Nanobody variants against a DUF4325 domain-containing protein

The target was a DUF4325 domain-containing protein from Alphaproteobacteria.

Target sequence: MRELHISVAKDYTRHPGPRYERQGEFSGERFRKVLVDRLKTADRIVVDLDGTSGFGSSFLDEAFGGLIRYEGMTRDQVRSRVIVKSAMDETYAAEVEEAVALAEPVKQTPRKGAHAPKH

Starting nanobody, numbered sequentially along the chain: EVQLLESGGGEVQPGGSLRLSCAASGFTFSSYSMSWYRQAPGKQREWVSTITDDGSTYYAESVKGRFTISRDNAKNTLYLQMSSLRAEDTAVYYCAAGKPKGGVFLIGGKAGNAYWGQGTLVTVKP

Structure prediction before any mutation:
């Protein structure tokens, strides 16, 4: 089993941003792409949420709930392949848990950001 | 009735070792992730270590390299081997059992734990 560790604070940002890339830097949407990339080469990832200035619920919903909505993962796959560590503030762990519990697959549309112009 | 009963606490010198046990009953122990937490006087309860149902182990940075979590599913028992103990390790140590909610496996979050023990006191002398 190959397991990779991701620290949001060390490997992404100390200051998590909005839900979508079009709204600003270090979004939940962009972080979801980081998670997907790691999951291509690892059987399981550990995502450490400690050490940031905090998360909005929309960031966490987009990053983790979006794995089910947009990236083709089932809830059981997320449970077995994504481990969330939130030792300093359990509120964020509870928000991730709720986001994954409520998420349902949606039909994919072409993704914004890669080729989307401003305006 | 679910029970988690910690034992093995006591007084120890700095640099010493202790082994904590948590005897579990009333649920299917092997299907739960098991954790240790601790609470020092005047402080919030903090996560120490977790062992998953598949045997993977995770540790708080403050205890990495000094503590070893393990489980014996045949005996329904969780263990914490503590070594190189320091004064800041003085706390009541709690056993906890949790299953993921909503399909996310949570480490360090107290809200994910369904069952808690009553605690065992570890005192590291000054």
């Amino acid at each position: 089993m190959r397991e990779l560790h991701i620290s949001v604070a060390k490997d992404y940002t100390r200051h998590p941003g909005p839900r979508y890339e079009r709204q600003g830097e270090f979004s939940g949407e962009r972080f979801r792409k980081v998670l997907v990339d790691r999951l291509k080469t690892a059987d399981r990832i550990v995502v450490d949420l400690d050490g940031t200035s905090g998360f909005g619920s929309s960031f966490l919903d987009e990053a983790f709930g979006g794995l089910i909505r947009y990236e083709g993962m089932t809830r059981d796959q997320v449970r077995s392949r994504v481990i969330v560590k939130s030792a300093m503030d359990e509120t964020y762990a509870a928000e991730v848990e709720e986001a994954v519990a409520l998420a349902e697959p949606v039909k994919q549309t072409p993704r914004k950001g890669a080729h989307a112009p401003k305006h | 009735e679910v029970q988690l009963l910690e034992s093995g606490g006591g007084e120890v010198q700095p640099g010493g070792s202790l082994r904590l046990s948590c005897a579990a009953s009333g649920f299917t122990f092997s299907s739960y992730s098991m954790s240790w937490y601790r609470q020092a006087p005047g402080k919030q309860r903090e996560w120490v270590s977790t062992i998953t149902d598949d045997g993977s182990t995770y540790y708080a940075e403050s205890v990495k390299g000094r503590f070893t979590i393990s489980r014996d599913n045949a005996k329904n028992t969780l263990y914490l081997q503590m070594s190189s103990l320091r004064a800041e390790d003085t706390a009541v140590y709690y056993c906890a059992a949790g299953k993921p909610k909503g399909g996310v496996f949570l480490i360090g979050g107290k809200a994910g734990n369904a069952y808690w023990g009553q605690g065992t006191l570890v005192t590291v002398k000054p």

Every structure and binding effect described here was computed, not measured.

Design 1. Should Tyr58→Leu be made, the prediction ran, recognition of the target would deteriorate sharply. In the starting nanobody, this CDR2 tyrosine hydrogen-bonded to target Glu3 and Arg44 and lay against Glu3, Val46 and Ile83, all on strands. With leucine, no reliable complex emerged. Leucine has neither the hydroxyl nor the broad ring, so the edit probably sacrificed polar and nonpolar contacts together. The starting design remained the incumbent.

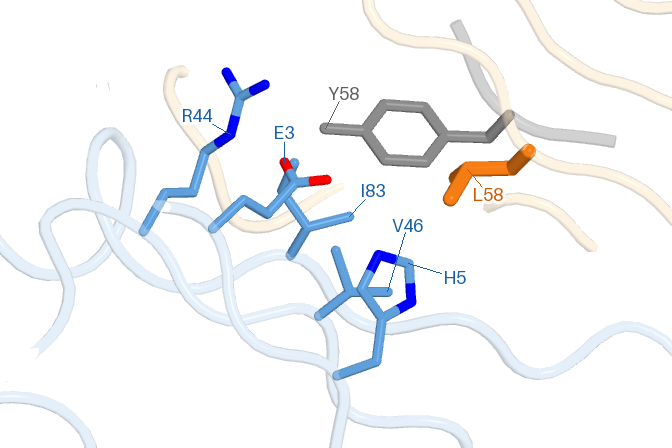
Tyr58→Leu, with the old side chain in gray, the new one in orange, and target Glu3, His5, Arg44, Val46 and Ile83 in blue. The close-ups each come from a single predicted structure, whose polar contacts are dashed; only those that persist from model to model count as bonds in the text.

Design 2. Variant Pro100→Asn, modelled against the target, showed a large loss in affinity. The CDR3 proline had rested against Arg79 on a target helix, whereas the asparagine variant could not be placed with confidence. Proline restricts its own backbone, so a flexible, polar replacement may have loosened the loop as well as giving up that packing.

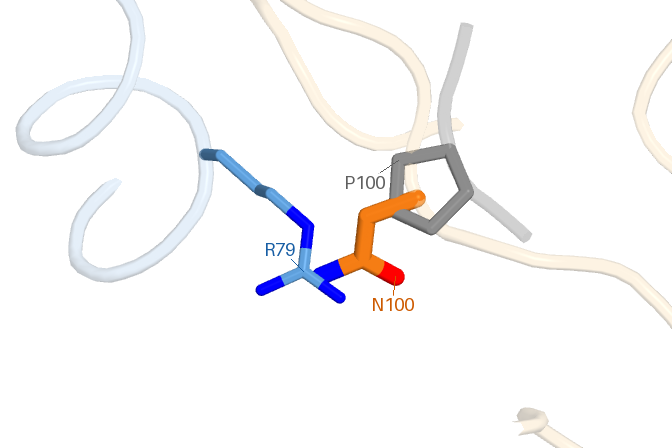
Pro100→Asn beside target Arg79, with the variant superimposed on the earlier design's pose.

Design 3. What happened to predicted binding with Ser56→Gln was that it fell steeply. Ser56, in CDR2, had hydrogen-bonded to target Arg44, and the variant found no convincing way to dock. Glutamine can also form hydrogen bonds, but its amide sits much farther from the backbone, presumably too far for a spacing that suited serine.

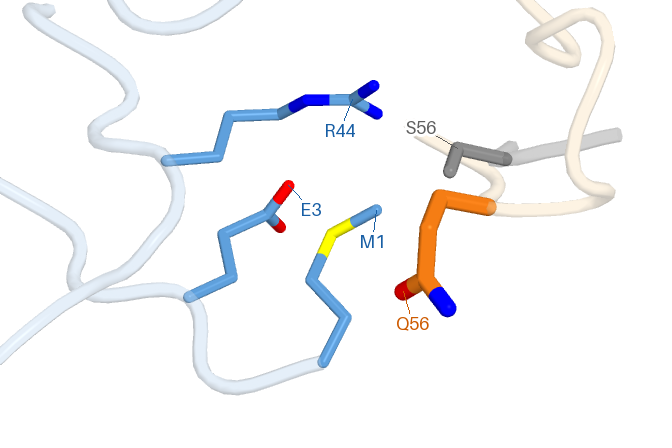
Ser56→Gln with target Met1, Glu3 and Arg44.

Design 4. The computed interaction between the target and the Phe105→Val variant benefited. This CDR3 position kept its backbone hydrogen bond to target Val84 and its packing on Ile83, and now touched Arg79 too. Nearby, binder Val104 gained contact with target Val78 and Val82, and binder Lys99 formed a salt bridge with target Glu97. Valine is β-branched and favors an extended backbone, which plausibly suited a segment pairing with a target strand. This design became the incumbent.

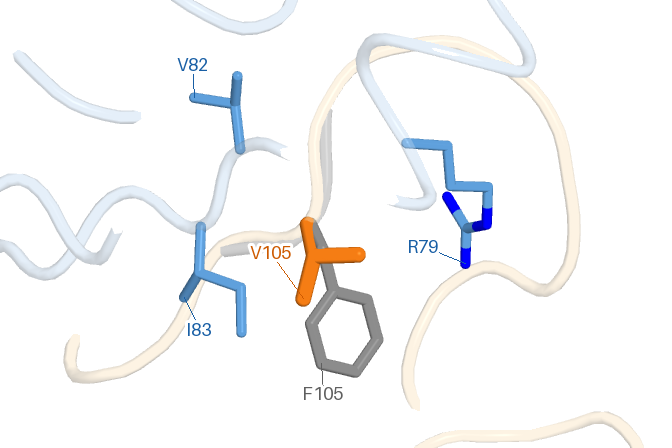
Phe105→Val with target Arg79, Val82 and Ile83.

Design 5. Were Gly108→Trp added, recognition of the target was expected to deteriorate badly. This CDR3 glycine only grazed target Ser86 and Ala87, yet with tryptophan there was no trustworthy bound arrangement. Light contact need not mean spare room: the indole may have been too bulky, or the loop may have needed backbone angles that only glycine adopts easily.

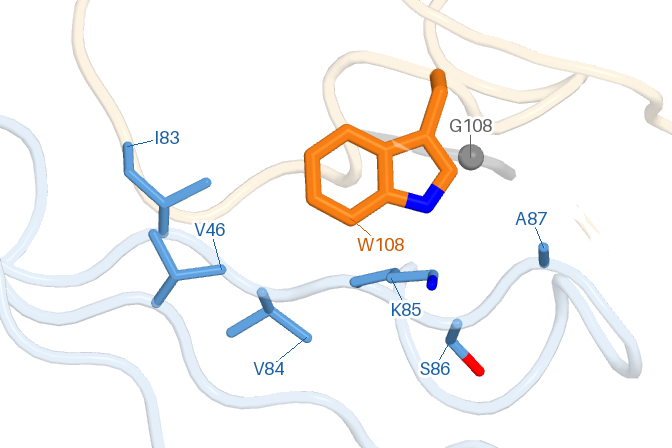
Gly108→Trp with target Val46, Ile83, Val84, Lys85, Ser86 and Ala87.

Design 6. Variant Lys110→Leu, assessed against the target, gave a gain in predicted affinity. In the incumbent, this CDR3 lysine leaned on Glu90 of a target helix without forming a salt bridge. Leucine kept the packing and added a backbone hydrogen bond to Glu90, suggesting that the site needed an aliphatic surface more than a positive charge. Elsewhere, the backbone of binder Lys101 bonded to target Glu97, while binder Lys99 lost its salt bridge and Gly102 its backbone bond to target Arg79. The edit was carried forward with Val105.

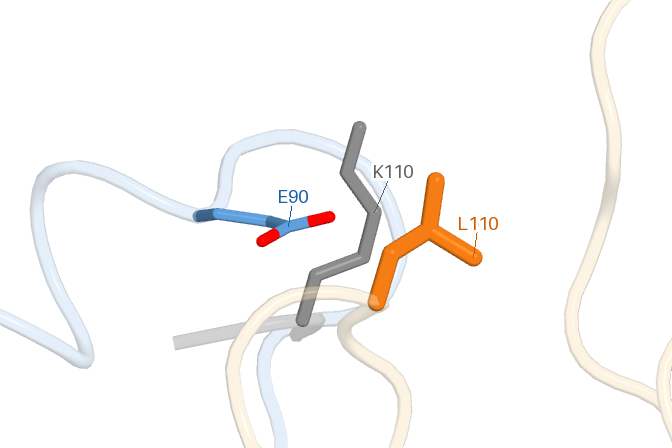
Lys110→Leu beside target Glu90.

Design 7. With Val105→Asn, modelled binding went far down. The valine had covered target Arg79 and Ile83 while its backbone paired with Val84; with asparagine, the nanobody's placement became uncertain. The two side chains are similar in size, so the likelier culprits were asparagine's polarity and its poor tendency to form strands.

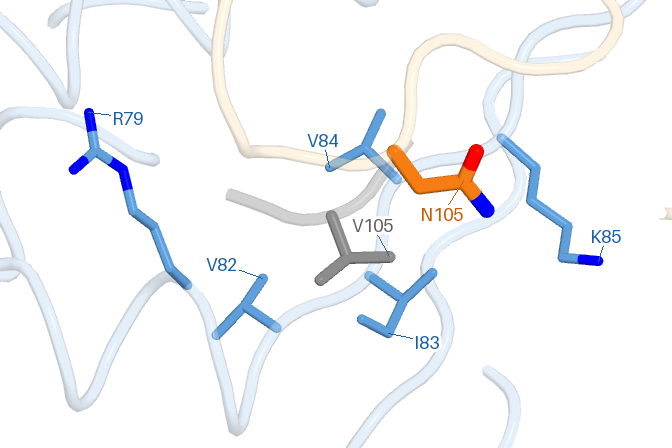
Val105→Asn with target Arg79, Val82, Ile83, Val84 and Lys85.

Design 8. The predicted interaction between the target and the Leu106→Tyr variant suffered greatly. Leu106, in CDR3, lay between target strand residue Val84 and helix residues Ala93 and Glu97. Tyrosine still reached Val84 and Ala93 but lost Glu97. That change alone seemed small for such a penalty, and perhaps the long, flat ring fitted poorly between strand and helix.

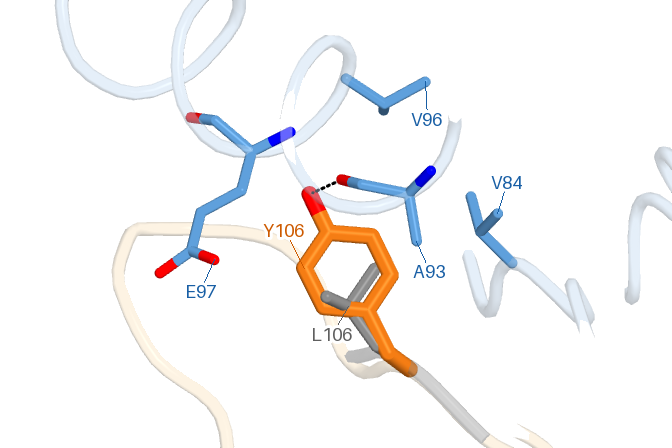
Leu106→Tyr with target Val84, Ala93, Val96 and Glu97.

Design 9. Should Gly109→Ala be made, the calculation indicated, recognition of the target would improve. Either residue at this CDR3 position made a main-chain hydrogen bond with target Ser86, so the differences lay elsewhere. Framework Trp47 gained packing on target Ala87, and binder Lys99 recovered its salt bridge to target Glu97 and added a backbone bond to Arg79, while binder Lys101 let go of Glu97. The added methyl group may have steadied the loop by narrowing its range of conformations. The new incumbent carried Val105, Ala109 and Leu110.

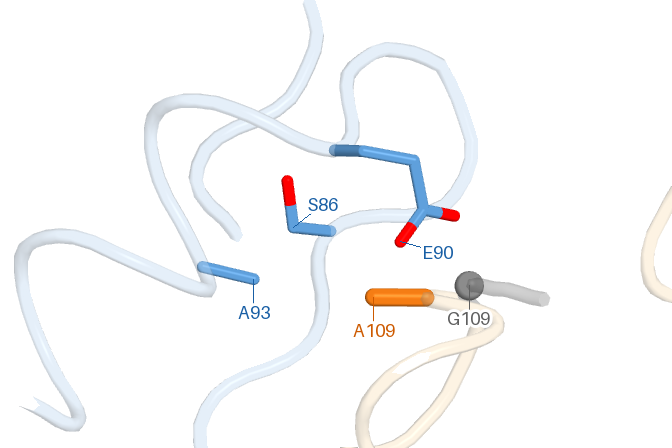
Gly109→Ala with target Ser86, Glu90 and Ala93.

Design 10. Variant Val105→Gln, set against the target, registered a heavy loss in computed affinity. The valine's contacts with target Arg79, Ile83 and Val84 disappeared, and the glutamine merely brushed target Tyr70 and Val106 in a different pose. Binder Trp47 also left target Ala87, and binder Pro100 and Lys101 lost their backbone bonds to target Arg79. As with asparagine, a polar amide seemed unable to support the strand pairing.

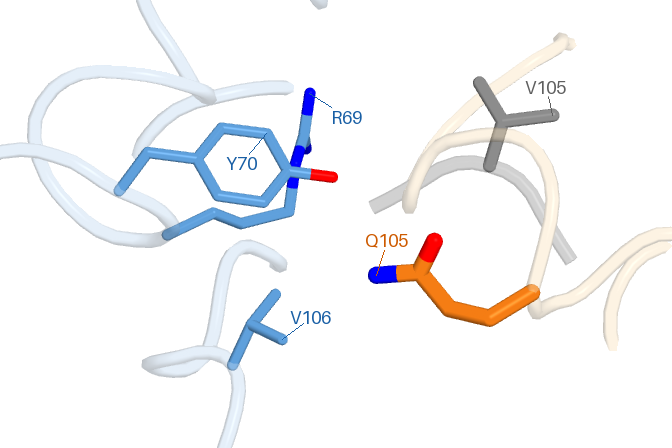
Val105→Gln with target Arg69, Tyr70 and Val106, the previous binder superimposed on the new pose.

Design 11. What Val105→Asp did to predicted binding was to lower it drastically. No dependable pose replaced the one in which valine lay against target Arg79 and Ile83. One might have imagined a salt bridge to that arginine, but the cost of putting a charge against Ile83, together with aspartate's low strand propensity, probably outweighed any attraction.

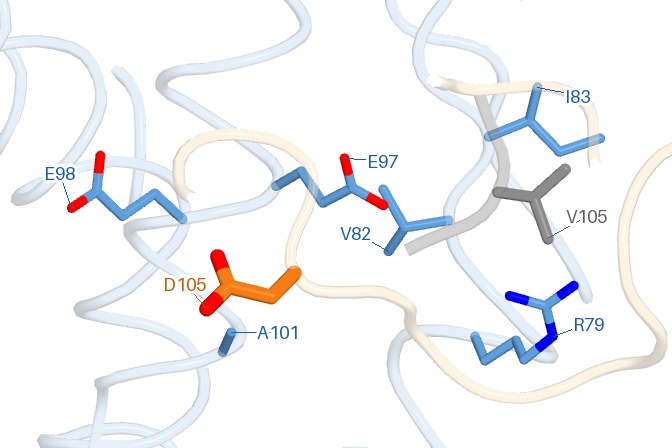
Val105→Asp overlaid on the earlier design's pose, with target Arg79, Val82, Ile83, Glu97, Glu98 and Ala101.

Design 12. The modelled interaction between the target and the Ile107→Leu variant suffered. Both isomers at this CDR3 position sat against target Ile83 and Lys85 and paired with the backbone of Val84 and Ser86. Only the contact between binder Trp47 and target Ala87 was lost, so the contacts explained little. Isoleucine's β-branch may simply have held the extended backbone better.

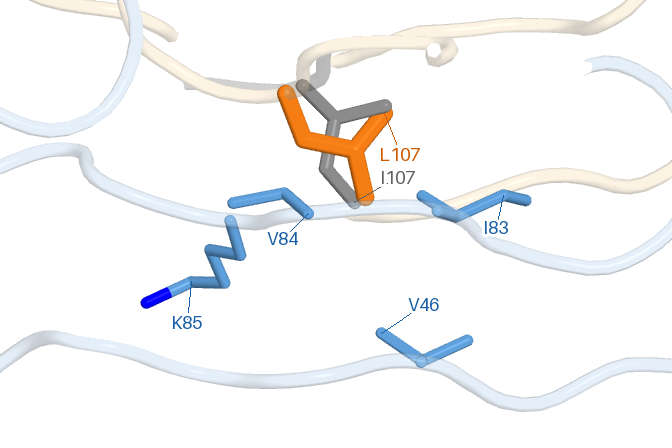
Ile107→Leu with target Val46, Ile83, Val84 and Lys85.

Design 13. Were Val105→Tyr made, recognition of the target was predicted to deteriorate, though less than with asparagine, glutamine or aspartate. Like the original phenylalanine, tyrosine touched target Ile83 and bonded to Val84 but missed Arg79. Binder Pro100 traded its backbone bond to Arg79 for packing, and binder Lys99 lost its links to target Arg79 and Glu97. An aromatic ring apparently offered enough nonpolar surface to preserve the pairing, yet fitted less well than valine.

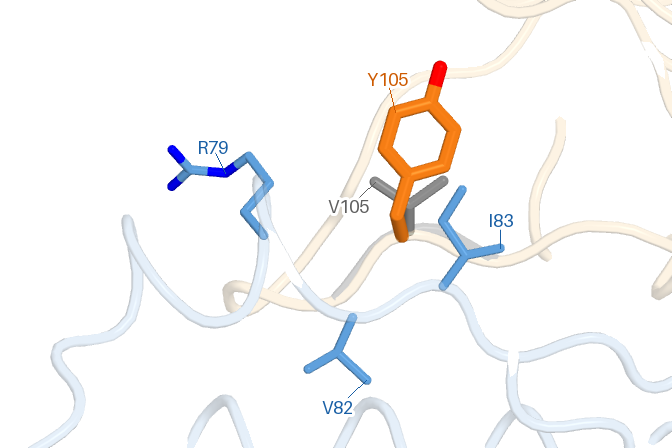
Val105→Tyr with target Arg79, Val82 and Ile83.

Design 14. Variant Ile107→Phe, modelled with the target, showed a severe loss in affinity. Isoleucine had lain over target Ile83 and Lys85 with its backbone fastened to Val84 and Ser86, but phenylalanine yielded no credible complex. Taken with the leucine result, this suggested that hydrophobicity was not enough here, and that the site preferred a compact, β-branched shape.

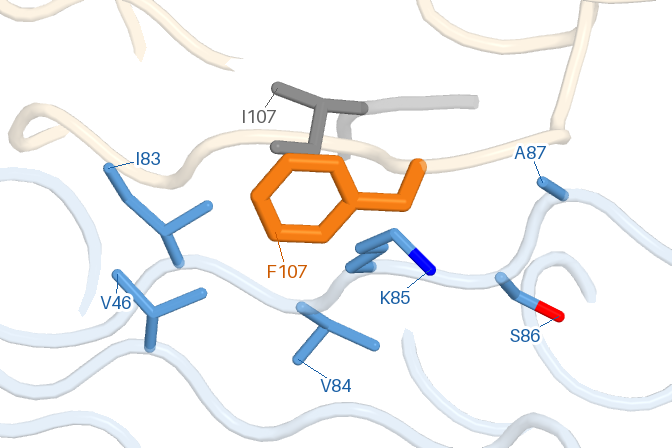
Ile107→Phe placed on the earlier design's pose, with target Val46, Ile83, Val84, Lys85, Ser86 and Ala87.

Design 15. With Leu106→Ile, computed binding more or less stayed put. Isoleucine kept leucine's contacts with target Val84, Ala93 and Glu97. Binder Tyr58, Pro100 and Val104 gained packing on target His5, Arg79 and Val100, respectively, while binder Lys99 and Pro100 lost their backbone bonds to Arg79 and the Lys99 salt bridge broke. These changes may have offset one another, at a site that seemed to accept either aliphatic isomer. The incumbent kept its leucine.

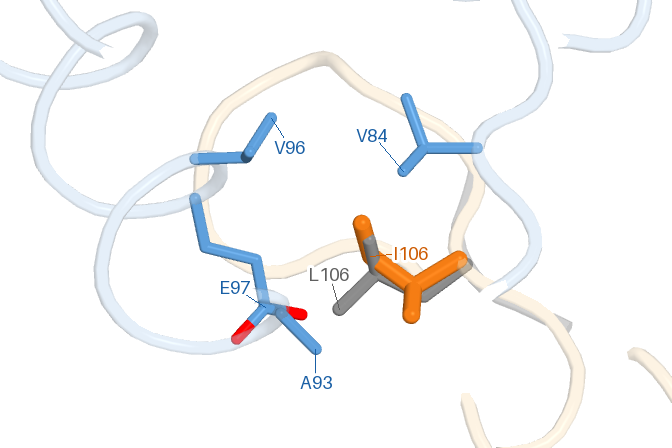
Leu106→Ile with target Val84, Ala93, Val96 and Glu97.

The best design overall was design 9, carrying Phe105→Val + Gly109→Ala + Lys110→Leu. Its predicted binding was far better than that of the starting nanobody, and its interface was modelled with confidence.

Final sequence: EVQLLESGGGEVQPGGSLRLSCAASGFTFSSYSMSWYRQAPGKQREWVSTITDDGSTYYAESVKGRFTISRDNAKNTLYLQMSSLRAEDTAVYYCAAGKPKGGVVLIGALAGNAYWGQGTLVTVKP

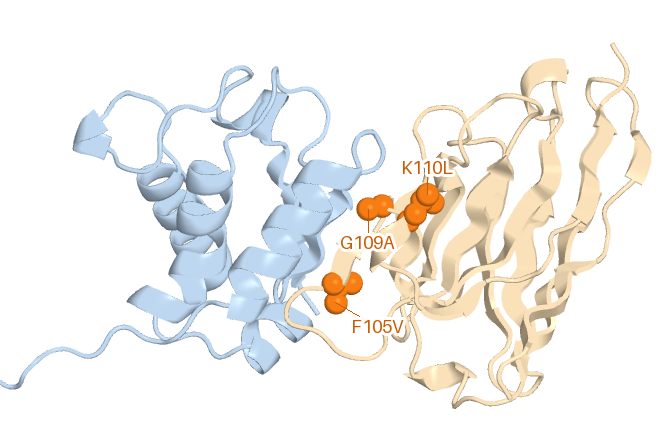
The whole final complex, with the target in pale blue, the binder in pale orange, and the side chains from Phe105→Val + Gly109→Ala + Lys110→Leu as orange spheres.

Above all, the predictions favored a CDR3 whose backbone, at positions 105, 107 and 109, paired with target Val84 and Ser86, with compact nonpolar side chains alongside. Valine did best at binder position 105 and isoleucine at 107, both β-branched and both against target Ile83. Position 106 took leucine or isoleucine between the target's strand and helix. Alanine was preferred to glycine at 109, and leucine to lysine at 110, beside target Glu90. The binder's Lys99 salt bridge came and went without tracking the outcomes, making it a poor guide on its own.

Around that core, the predictions favored keeping binder Tyr58 against target Glu3 and Val46, the short Ser56 beside target Arg44, and Pro100 and Gly108 in CDR3, although each was compared with only one alternative. The changes to avoid in the binder were amides or an acid at 105, aromatic rings anywhere from 105 to 108, and even the conservative swap to leucine at 107.